# Designing against an ECF sigma factor: reading a minibinder interface side chain by side chain

The residue that gives this site its character is a tyrosine on the target. It lies beside two arginines, so a binder has to offer it greasy or aromatic surface while keeping acidic groups close by for the positive charges. The target is an ECF-subfamily RNA polymerase sigma-70 factor from Verrucomicrobiales; proteins of this family direct RNA polymerase to particular promoters. Every structure and every outcome below was computed, and nothing here was measured at the bench.

Target sequence: MSSNYEHSPEEQREFISLVTQYQPSLRAYIISLMPGMDGAADVLQETNLIIWEKRKSFEIGTNFVAWAYAIARFEVKRHKRQYSKQKSKVCTLDDDLAEELAEFCSLVPEETEKRMLALERCLSKLKKEELQLIQQRYGSDLSLKDYADKVGRPFGSLRVTLHRIRSGLRQCVAYQLNPSLGSR

Starting binder: MDVTGMSPAELLAYARKVRSIGFRQYGEFMKKYAAGEADEEDKKEAEEDFEFDMMLAMWLESRAVRVANQ

Here is the predicted structure of the unmutated complex.
Amino acid sequence: MSSNYEHSPEEQREFISLVTQYQPSLRAYIISLMPGMDGAADVLQETNLIIWEKRKSFEIGTNFVAWAYAIARFEVKRHKRQYSKQKSKVCTLDDDLAEELAEFCSLVPEETEKRMLALERCLSKLKKEELQLIQQRYGSDLSLKDYADKVGRPFGSLRVTLHRIRSGLRQCVAYQLNPSLGSR
Amino acid sequence: MDVTGMSPAELLAYARKVRSIGFRQYGEFMKKYAAGEADEEDKKEAEEDFEFDMMLAMWLESRAVRVANQ
Repeated sequence: MSSNYEHSPEEQREFISLVTQYQPSLRAYIISLMPGMDGAADVLQETNLIIWEKRKSFEIGTNFVAWAYAIARFEVKRHKRQYSKQKSKVCTLDDDLAEELAEFCSLVPEETEKRMLALERCLSKLKKEELQLIQQRYGSDLSLKDYADKVGRPFGSLRVTLHRIRSGLRQCVAYQLNPSLGSR
Repeated sequence: MDVTGMSPAELLAYARKVRSIGFRQYGEFMKKYAAGEADEEDKKEAEEDFEFDMMLAMWLESRAVRVANQ
């Protein structure tokens, strides 16, 4: 059973420092649960309000990130419920796999499915060399630096190339979702 | 990304790997940013790359759901 913790003045300063220090991580975590969705800034704001409201339930010196991320997960789920009503598509297979898939389903709004299908189409249009770099970046145990060393290419050159591929894919997805942009 | 024939479990494991790579790269960037070794344009680029990584992971997760429901 969790209890309230009386924070000393020094612990109060430490709590504020932790909240400030972990803002970029908290924002990144929220984005990771709702990429491409509007409202990440609002969810971050609400999460920070709840963190402050629940501050006495946090014991200084324990894992702040885990505690704060649990709050963020609840706030993302609350935001998603207001954002979409189409959650009757439920994974009902075996216990362990179904639980993991159901958690994903509860975090992803229906409109994101269109974006994922657009991304799939855009990935299929990549040139062989581009696809190979994506596969090395994400599908291999080698870091991009180690891969650069392996193939004898400058690491910075591969970083620039990868960024350009990502940018092109983002533009392709945007066009697929709204052809009125006129991009080809 | 050849994901043809991957089971739902394999797709989720792949998605976790993609998320791990994205968080590591973004974390390394934010250390440089906090040290004053990167500017706001660099931060915008790093955030765009991070968001793309998460989109790719979510694509794999979405496919896992589709495969599990077949």

The tyrosine is the target's Tyr138, and its arginine neighbours are Arg137 and Arg166. The binder is a 70-residue minibinder that uses two helices. In the starting model, helix 1 laid Tyr14, Val18 and Ile21 against Tyr138, while helix 2 added Asp53 and Leu56. Further along helix 2, Met58, Trp59 and Val65 covered a greasier stretch of the target that includes Phe104 and Met116. Each variant below was built on the incumbent, meaning the best design up to that point.

## The Tyr138 and Arg137 corner

The first variant combined I21L and Q25D, both on helix 1, and was predicted to be beneficial, so it became the incumbent. Ile21 had packed against the target's Arg137 and Tyr138; Leu21 kept only the tyrosine. Gln25 had hydrogen-bonded to Arg137, and Asp25 formed a salt bridge with it instead. A negative charge facing an arginine is a likely reason for the gain, but the two substitutions came together and the credit can't be divided.

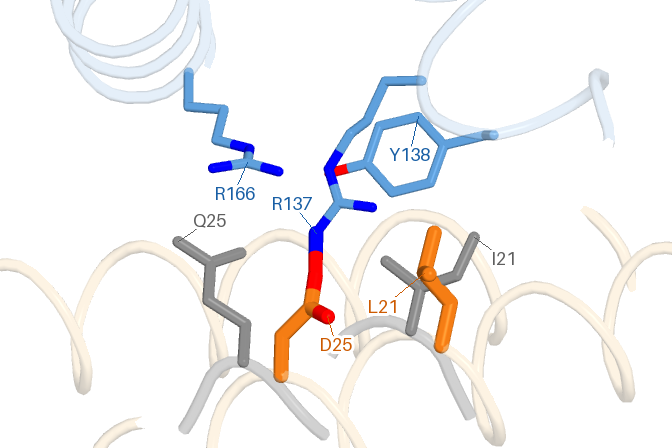
Close-up of I21L and Q25D, with the old side chains in gray, the new ones in orange and the target's Arg137, Tyr138 and Arg166 in blue. Dashes in these pictures mark polar contacts in a single prediction; the discussion ignores those that don't recur across predictions.

## The Arg170 edge and the Pro35 stretch

Next came E48A with F50L, both on helix 2, a pairing predicted to be deleterious. The incumbent's Glu48 made a salt bridge with the target's Arg170, which Ala48 could hardly reach. Phe50 had rested on Ala28, Ile31 and Ser32, and Leu50 held no lasting contact at all. The binder's Arg19, Tyr26 and Glu47 also lost contacts. The likely cost was a lost charge pair plus lost aromatic packing, in proportions this variant can't reveal. The incumbent stayed.

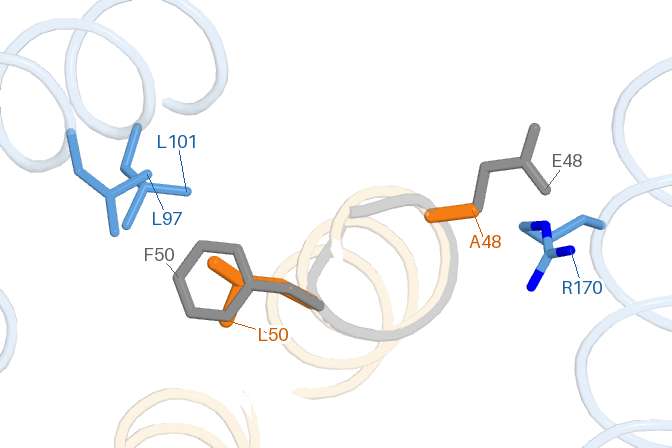
Close-up of F50L and E48A, with the old binder laid onto the new pose and the target's Leu97, Leu101 and Arg170 shown.

D2Q, in the N-terminal loop, was then paired with M58E on helix 2, and the result was predicted to be neutral, leaving the incumbent in place. Residue 2 only grazed the target's Gln135 before and after. Met58 had been buried against Pro35, Phe104, Thr112 and Met116, whereas Glu58 found no stable partner there. The whole binder moved slightly, which gave its Arg66 a salt bridge with the target's Glu113 but cost contacts made by Met1, Arg19 and Phe23. The new charge pair may have offset the lost greasy packing, though the contacts don't settle it.

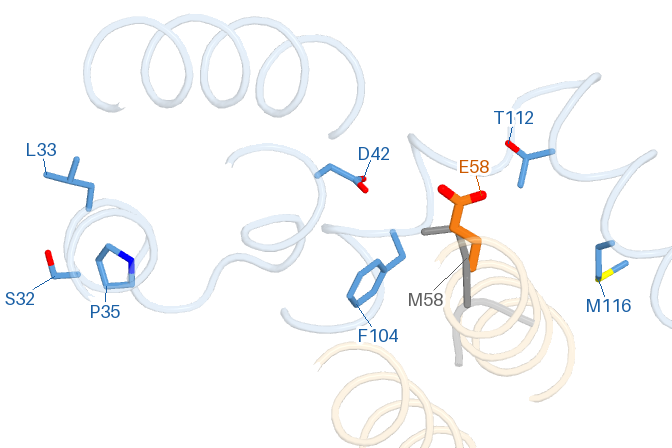
Close-up of M58E, with the target's Ser32, Pro35, Phe104, Thr112 and Met116 among the residues drawn.

The variant with R16T on helix 1 and E51L on helix 2 was also predicted to be neutral, and the incumbent carried on. Arg16 had a salt bridge with the target's Glu100, and Thr16 touched nothing consistently. Glu51 had packed on Ile31 and Pro35 and hydrogen-bonded to the backbone of Gly36. In a shifted pose, Leu51 turned up against Leu97, Glu100 and Leu101, while the binder's Leu12 gave up its own hold on Glu100 and Leu101. Greasy contact gained in one place probably balanced polar contact lost in another.

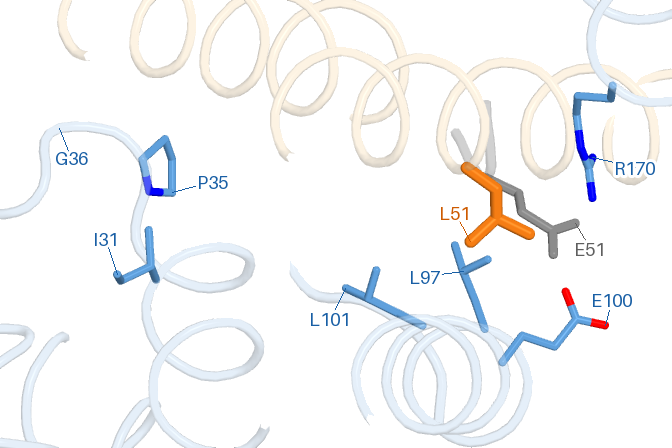
Close-up of E51L, with the target's Ile31, Pro35, Gly36, Leu97, Glu100 and Leu101 among the residues drawn.

## The Arg166 and His163 ridge

L21F, on helix 1, was combined with D49Q and F52G, on helix 2, and the set was predicted to be strongly deleterious. The incumbent's Leu21 packed on Tyr138. Its Asp49 paired with the target's Arg166 and hydrogen-bonded to His163, and its Phe52 lay across Tyr138, Arg166, Leu169 and Arg170. The model gave no trustworthy placement for the variant, so there are no new contacts to interpret. Removing a charge and an entire aromatic ring side by side is a plausible cause, but nothing here separates the three substitutions. The incumbent was kept.

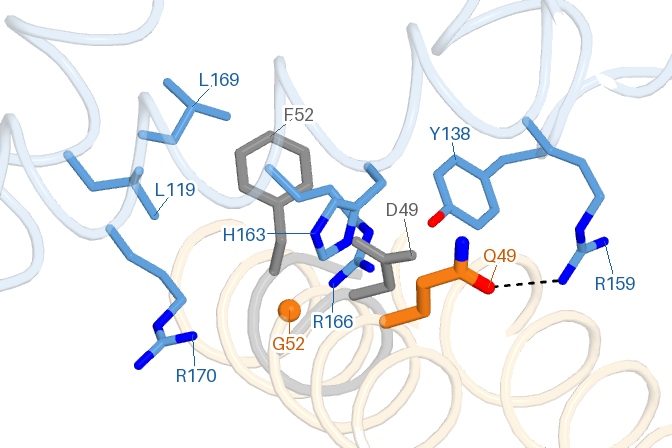
Close-up of D49Q and F52G, with the target's Tyr138, His163, Arg166, Leu169 and Arg170 among the residues drawn.

A milder pairing at the same ridge, D49N with F52L, was again predicted to be strongly deleterious, and the incumbent stood. Asn49 still lay against the target's Arg166 and picked up a hydrogen bond to Arg170, but the salt bridge to Arg166 and the hydrogen bond to His163 were gone. Leu52 kept Arg166, Leu169 and Arg170 while losing Tyr138. Asparagine is close to aspartate in size but carries no charge, so the missing charge probably mattered, alongside the missing ring.

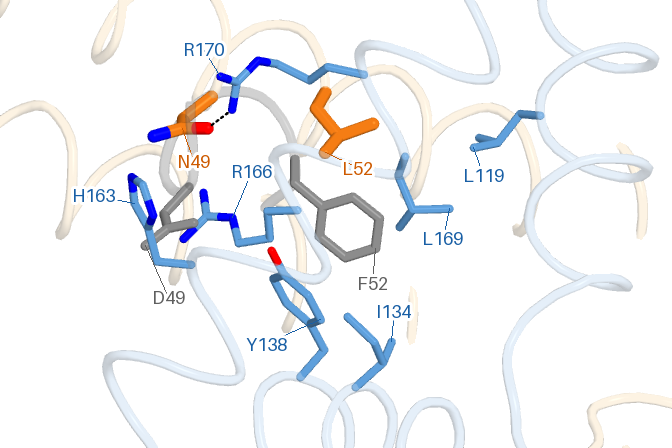
Close-up of F52L and D49N, with the target's Tyr138, His163, Arg166, Leu169 and Arg170 among the residues drawn.

## The Met116 and Phe104 face

W59Q, a lone substitution on helix 2, was predicted to be beneficial and became the new incumbent. Trp59 had spread over the target's Met116, Leu119, Glu120 and Leu123; the smaller Gln59 touched Arg115 and Met116. The binder resettled as well. Its Leu12 reached Phe104, Arg19 hydrogen-bonded to Ser32, and Phe23 met Val65, while Phe23, Tyr26 and Glu47 each dropped an older contact. Local packing shrank, so it can't explain the gain. A polar side chain may simply suit a patch with charged residues in it, or the new pose may have done the work.

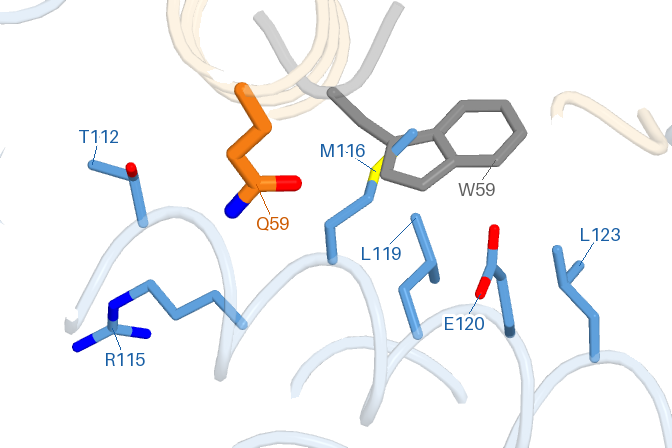
Close-up of W59Q, with the target's Arg115, Met116, Leu119, Glu120 and Leu123 among the residues drawn.

K32S and Y33T, near the end of helix 1, were joined by V65Y near the end of helix 2, and this variant was predicted to be deleterious. The incumbent's Lys32 lay on the target's Phe155, a contact Ser32 of the binder was too short to keep. Tyr33 had only brushed Gln21, and Thr33 did no more. Val65 had nestled against Phe104 and Val108, but Tyr65 met Cys105 instead. The binder's Arg19 also lost its hydrogen bonds to the target's Ser32. A bulkier, more polar residue may fit poorly beside Phe104, though any of the three could be responsible. The incumbent remained.

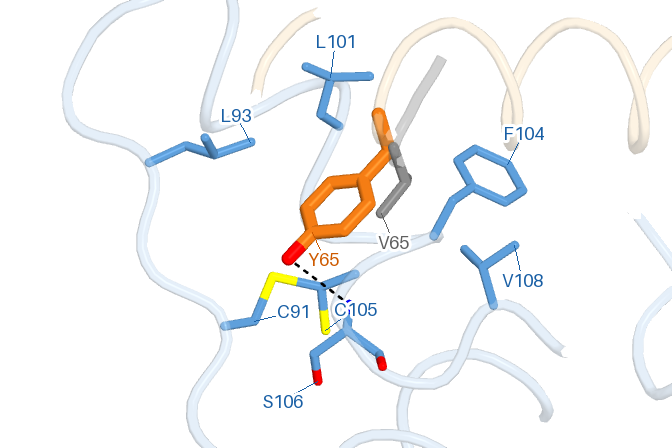
Close-up of V65Y, with the target's Leu101, Phe104, Cys105 and Val108 among the residues drawn.

Y26F, on helix 1, was tested with E61Q, on helix 2, and the pair was predicted to be strongly deleterious, so the incumbent held. Tyr26 had packed on the target's Tyr22 and Ser25 and hydrogen-bonded to Ser25; Glu61 had packed on Phe104. No reliable pose came out for the variant, which leaves its contacts unknown. One substitution removed a hydroxyl and the other a negative charge, and this result alone can't say which mattered.

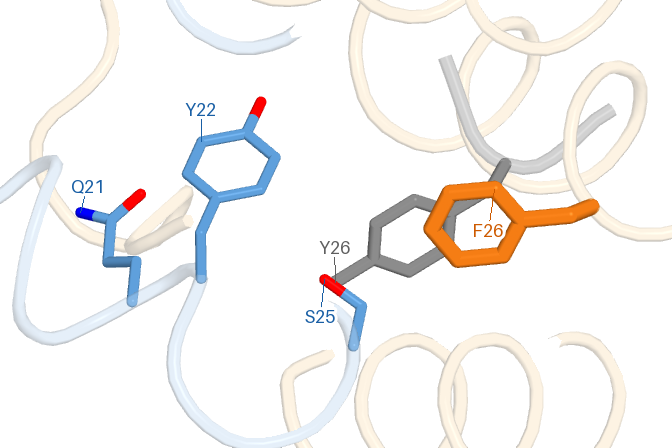
Close-up of Y26F, with the variant laid onto the earlier design's pose and the target's Gln21, Tyr22 and Ser25 shown.

## Arg137 and Tyr138 revisited

D25W put a large aromatic on helix 1 where the aspartate had been, and on its own it was predicted to be strongly deleterious. The incumbent's Asp25 had a salt bridge with the target's Arg137 as well as a hydrogen bond to the backbone of Leu144. Trp25 still lay against Arg137, but without a charge to answer it. Losing that ion pair is the simplest explanation, and as a single substitution it puts the predicted penalty on this position. The incumbent was unchanged.

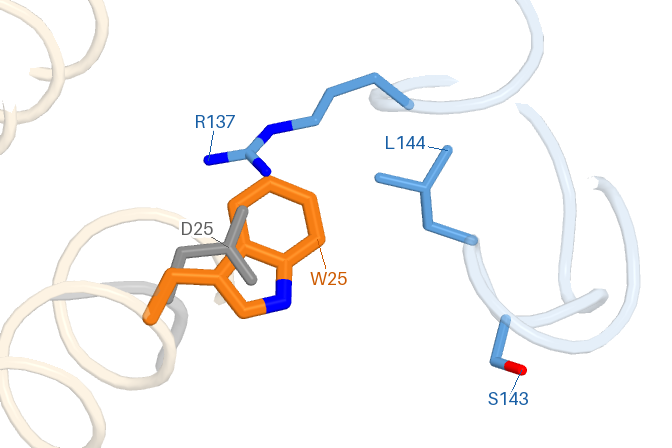
Close-up of D25W, with the target's Arg137, Ser143 and Leu144 shown.

L56W, in the middle of helix 2, was likewise a single substitution, and it too was predicted to be strongly deleterious. Leu56 had packed on Tyr138 alone. Trp56 touched Tyr138, Leu119, Leu123 and Ile134, so the local contacts actually grew. The strain of fitting so large a side chain may have outweighed them: the binder's Pro8, Arg19 and Leu21 all lost contacts elsewhere. The contact list can't confirm that. The incumbent stayed put.

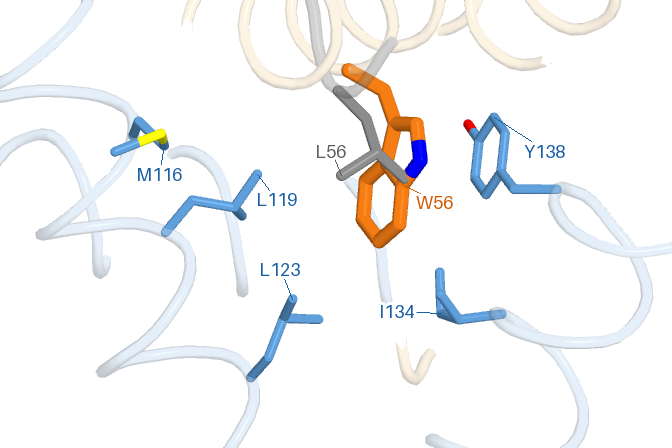
Close-up of L56W, with the target's Leu119, Leu123, Ile134 and Tyr138 among the residues drawn.

D25R on helix 1 and D53M on helix 2 were then tried together and predicted to be deleterious. Arg25 hydrogen-bonded to the backbone of the target's Arg137 and Ser140, but it also set positive charge near positive charge at Arg137. Met53 still packed on Tyr138, having given up the hydrogen bond to that tyrosine and the salt bridge to Arg166 that Asp53 provided. In the shifted pose, the binder's Arg24 and Asp49 found new salt bridges, with Asp141 and Arg137 respectively. Those apparently didn't make up for two acidic groups lost beside arginines. The incumbent continued.

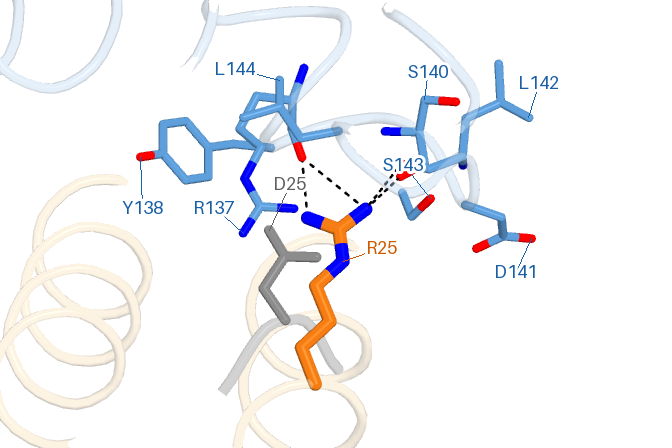
Close-up of D25R, with the target's Arg137, Tyr138, Ser140, Asp141 and Leu144 among the residues drawn.

## Tyr22, Arg166 and the Ser143 loop

Y26F returned, this time with K32R on helix 1 and D42E at the start of helix 2, and the variant was predicted to be beneficial, making it the incumbent. Phe26 kept its packing on the target's Tyr22 and Ser25 without the hydrogen bond. Arg32 stayed on Phe155, though near the like-charged Arg159, and Glu42 preserved the salt bridge to Arg159 that Asp42 had made. The binder's Phe52 also gained Tyr138, while Pro8 lost Leu97. Local contacts barely changed, so they don't explain the improvement. They do suggest that losing the hydroxyl at position 26 is tolerable, which casts some suspicion on E61Q in the earlier pairing.

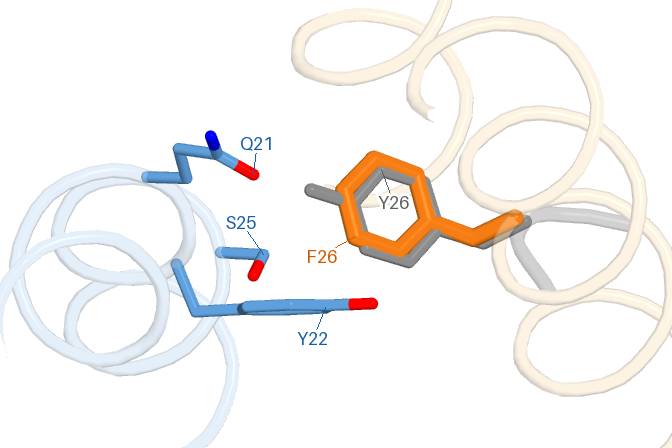
Close-up of Y26F, with the target's Gln21, Tyr22 and Ser25 shown.

F52L, now alone on helix 2, was predicted to be strongly deleterious. In the incumbent, Phe52 packed on the target's Tyr138, Arg166 and Leu169. The variant's pose was too uncertain to read. Leucine is greasy but has no ring, so an aromatic side chain seems to be what this spot between a tyrosine and an arginine needs. The incumbent stood.

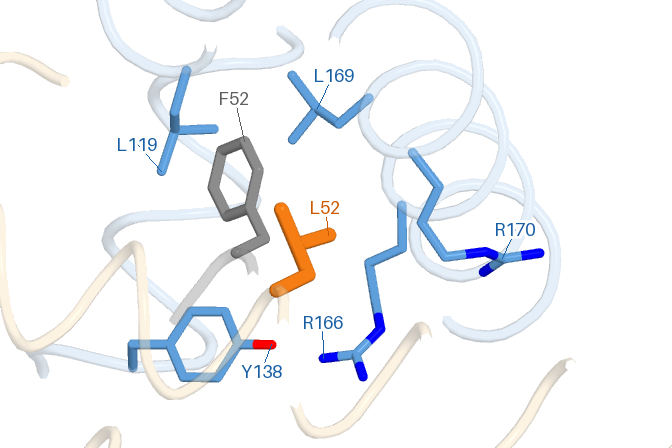
Close-up of F52L, with the target's Tyr138, Arg166, Leu169 and Arg170 among the residues drawn.

E47M, also on helix 2, was predicted to be deleterious, and the incumbent was retained. Glu47 had rested on the target's Pro24, and Met47 moved over to Ser25. Phe23 and Phe26 found new greasy neighbours in Ala66 and Val65, but Arg19 lost its hydrogen bonds to Ser32 and Phe23 lost Tyr29. An uncharged, flexible side chain probably suited this spot less well, and the lost hydrogen bonds nearby may have added to the cost.

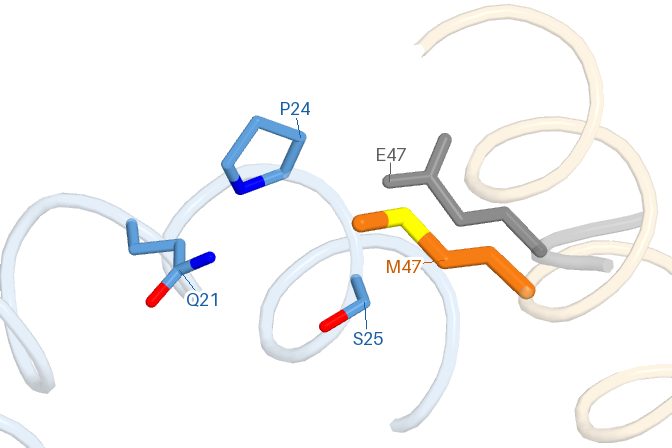
Close-up of E47M, with the target's Gln21, Pro24 and Ser25 shown.

E28D, on helix 1, was predicted to be neutral, so the incumbent didn't change. Glu28 had skimmed the target's Ser143 and Lys145, and the shorter Asp28 skimmed only Ser143. With the charge kept and so little contact at stake, a flat result is unsurprising.

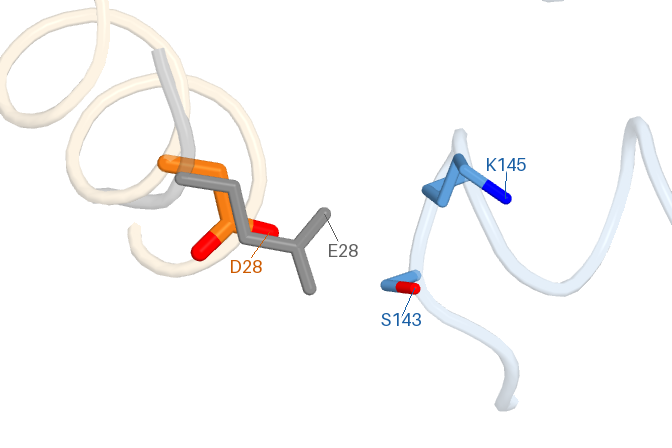
Close-up of E28D, with the target's Ser143 and Lys145 shown.

D25R came back alongside E61Q and V65A, the latter two on helix 2, and the combination was predicted to be strongly deleterious. The incumbent's Asp25 held Arg137 and the backbone of Leu144, Glu61 packed on Phe104, and Val65 packed on Phe104 and Val108. The variant had no dependable pose, so its contacts can't be described. Reversing the charge opposite Arg137 is a likely contributor, but the other two can't be cleared.

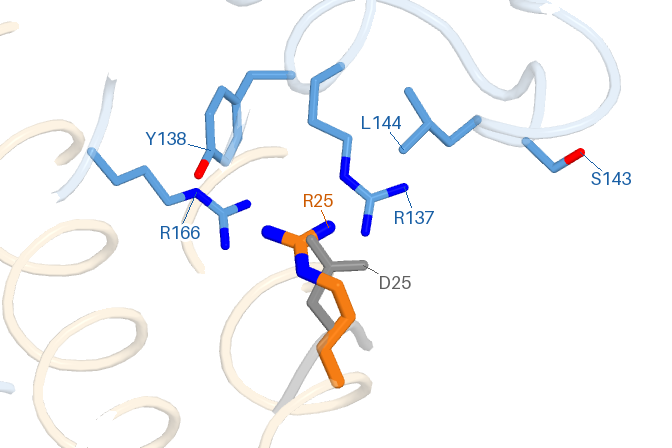
Close-up of D25R, with the target's Arg137, Tyr138, Ser143, Leu144 and Arg166 shown.

The best design was therefore the incumbent that carried I21L, Q25D, W59Q, Y26F, K32R and D42E. It was predicted to be far better than the starting binder.

Final binder: MDVTGMSPAELLAYARKVRSLGFRDFGEFMKRYAAGEADEEEKKEAEEDFEFDMMLAMQLESRAVRVANQ

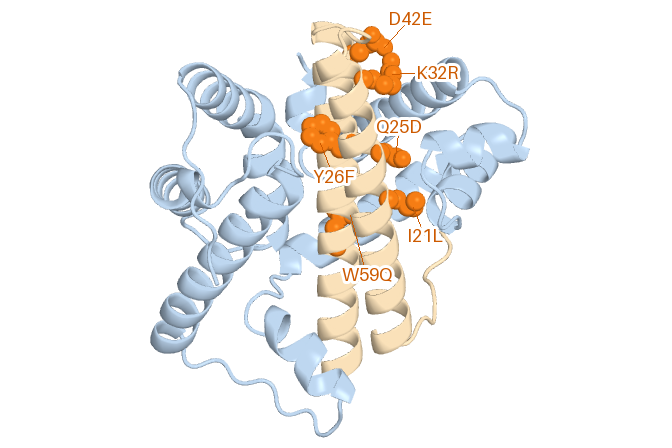
The whole final complex, with the target in pale blue, the binder in pale orange and the side chains that differ from the start as orange spheres.

## What this target wants from a binder

The predictions favor a binder that surrounds Tyr138 with well-fitted greasy and aromatic side chains and meets the nearby arginines with acid. Position 52 is the clearest case: it wants phenylalanine, since leucine was predicted to be strongly deleterious even on its own. Position 56 wants leucine, and tryptophan there is best avoided despite its extra contacts.

Position 25 wants aspartate facing Arg137. Tryptophan failed there alone, and arginine fared badly in both of its combinations. Aspartates at 49 and 53, both paired with Arg166, look worth keeping too, although they were only changed in company. The same caution applies to Glu48, Phe50, Glu61 and Val65: every variant that altered them was predicted to be worse, but never with one of them changed alone.

On the Met116 side, glutamine at 59 was favored over tryptophan. At position 47, glutamate was favored over methionine. Phenylalanine is acceptable at 26, arginine at 32 and glutamate at 42, but the separate value of each is unknown. Position 28 accepts either acid, and the pairs that changed positions 2 and 58, or 16 and 51, came out neutral overall, so those sites may offer some freedom. What the predictions most consistently disfavor is removing or reversing negative charge beside Arg137 and Arg166, or taking away the aromatic ring that lies against Tyr138.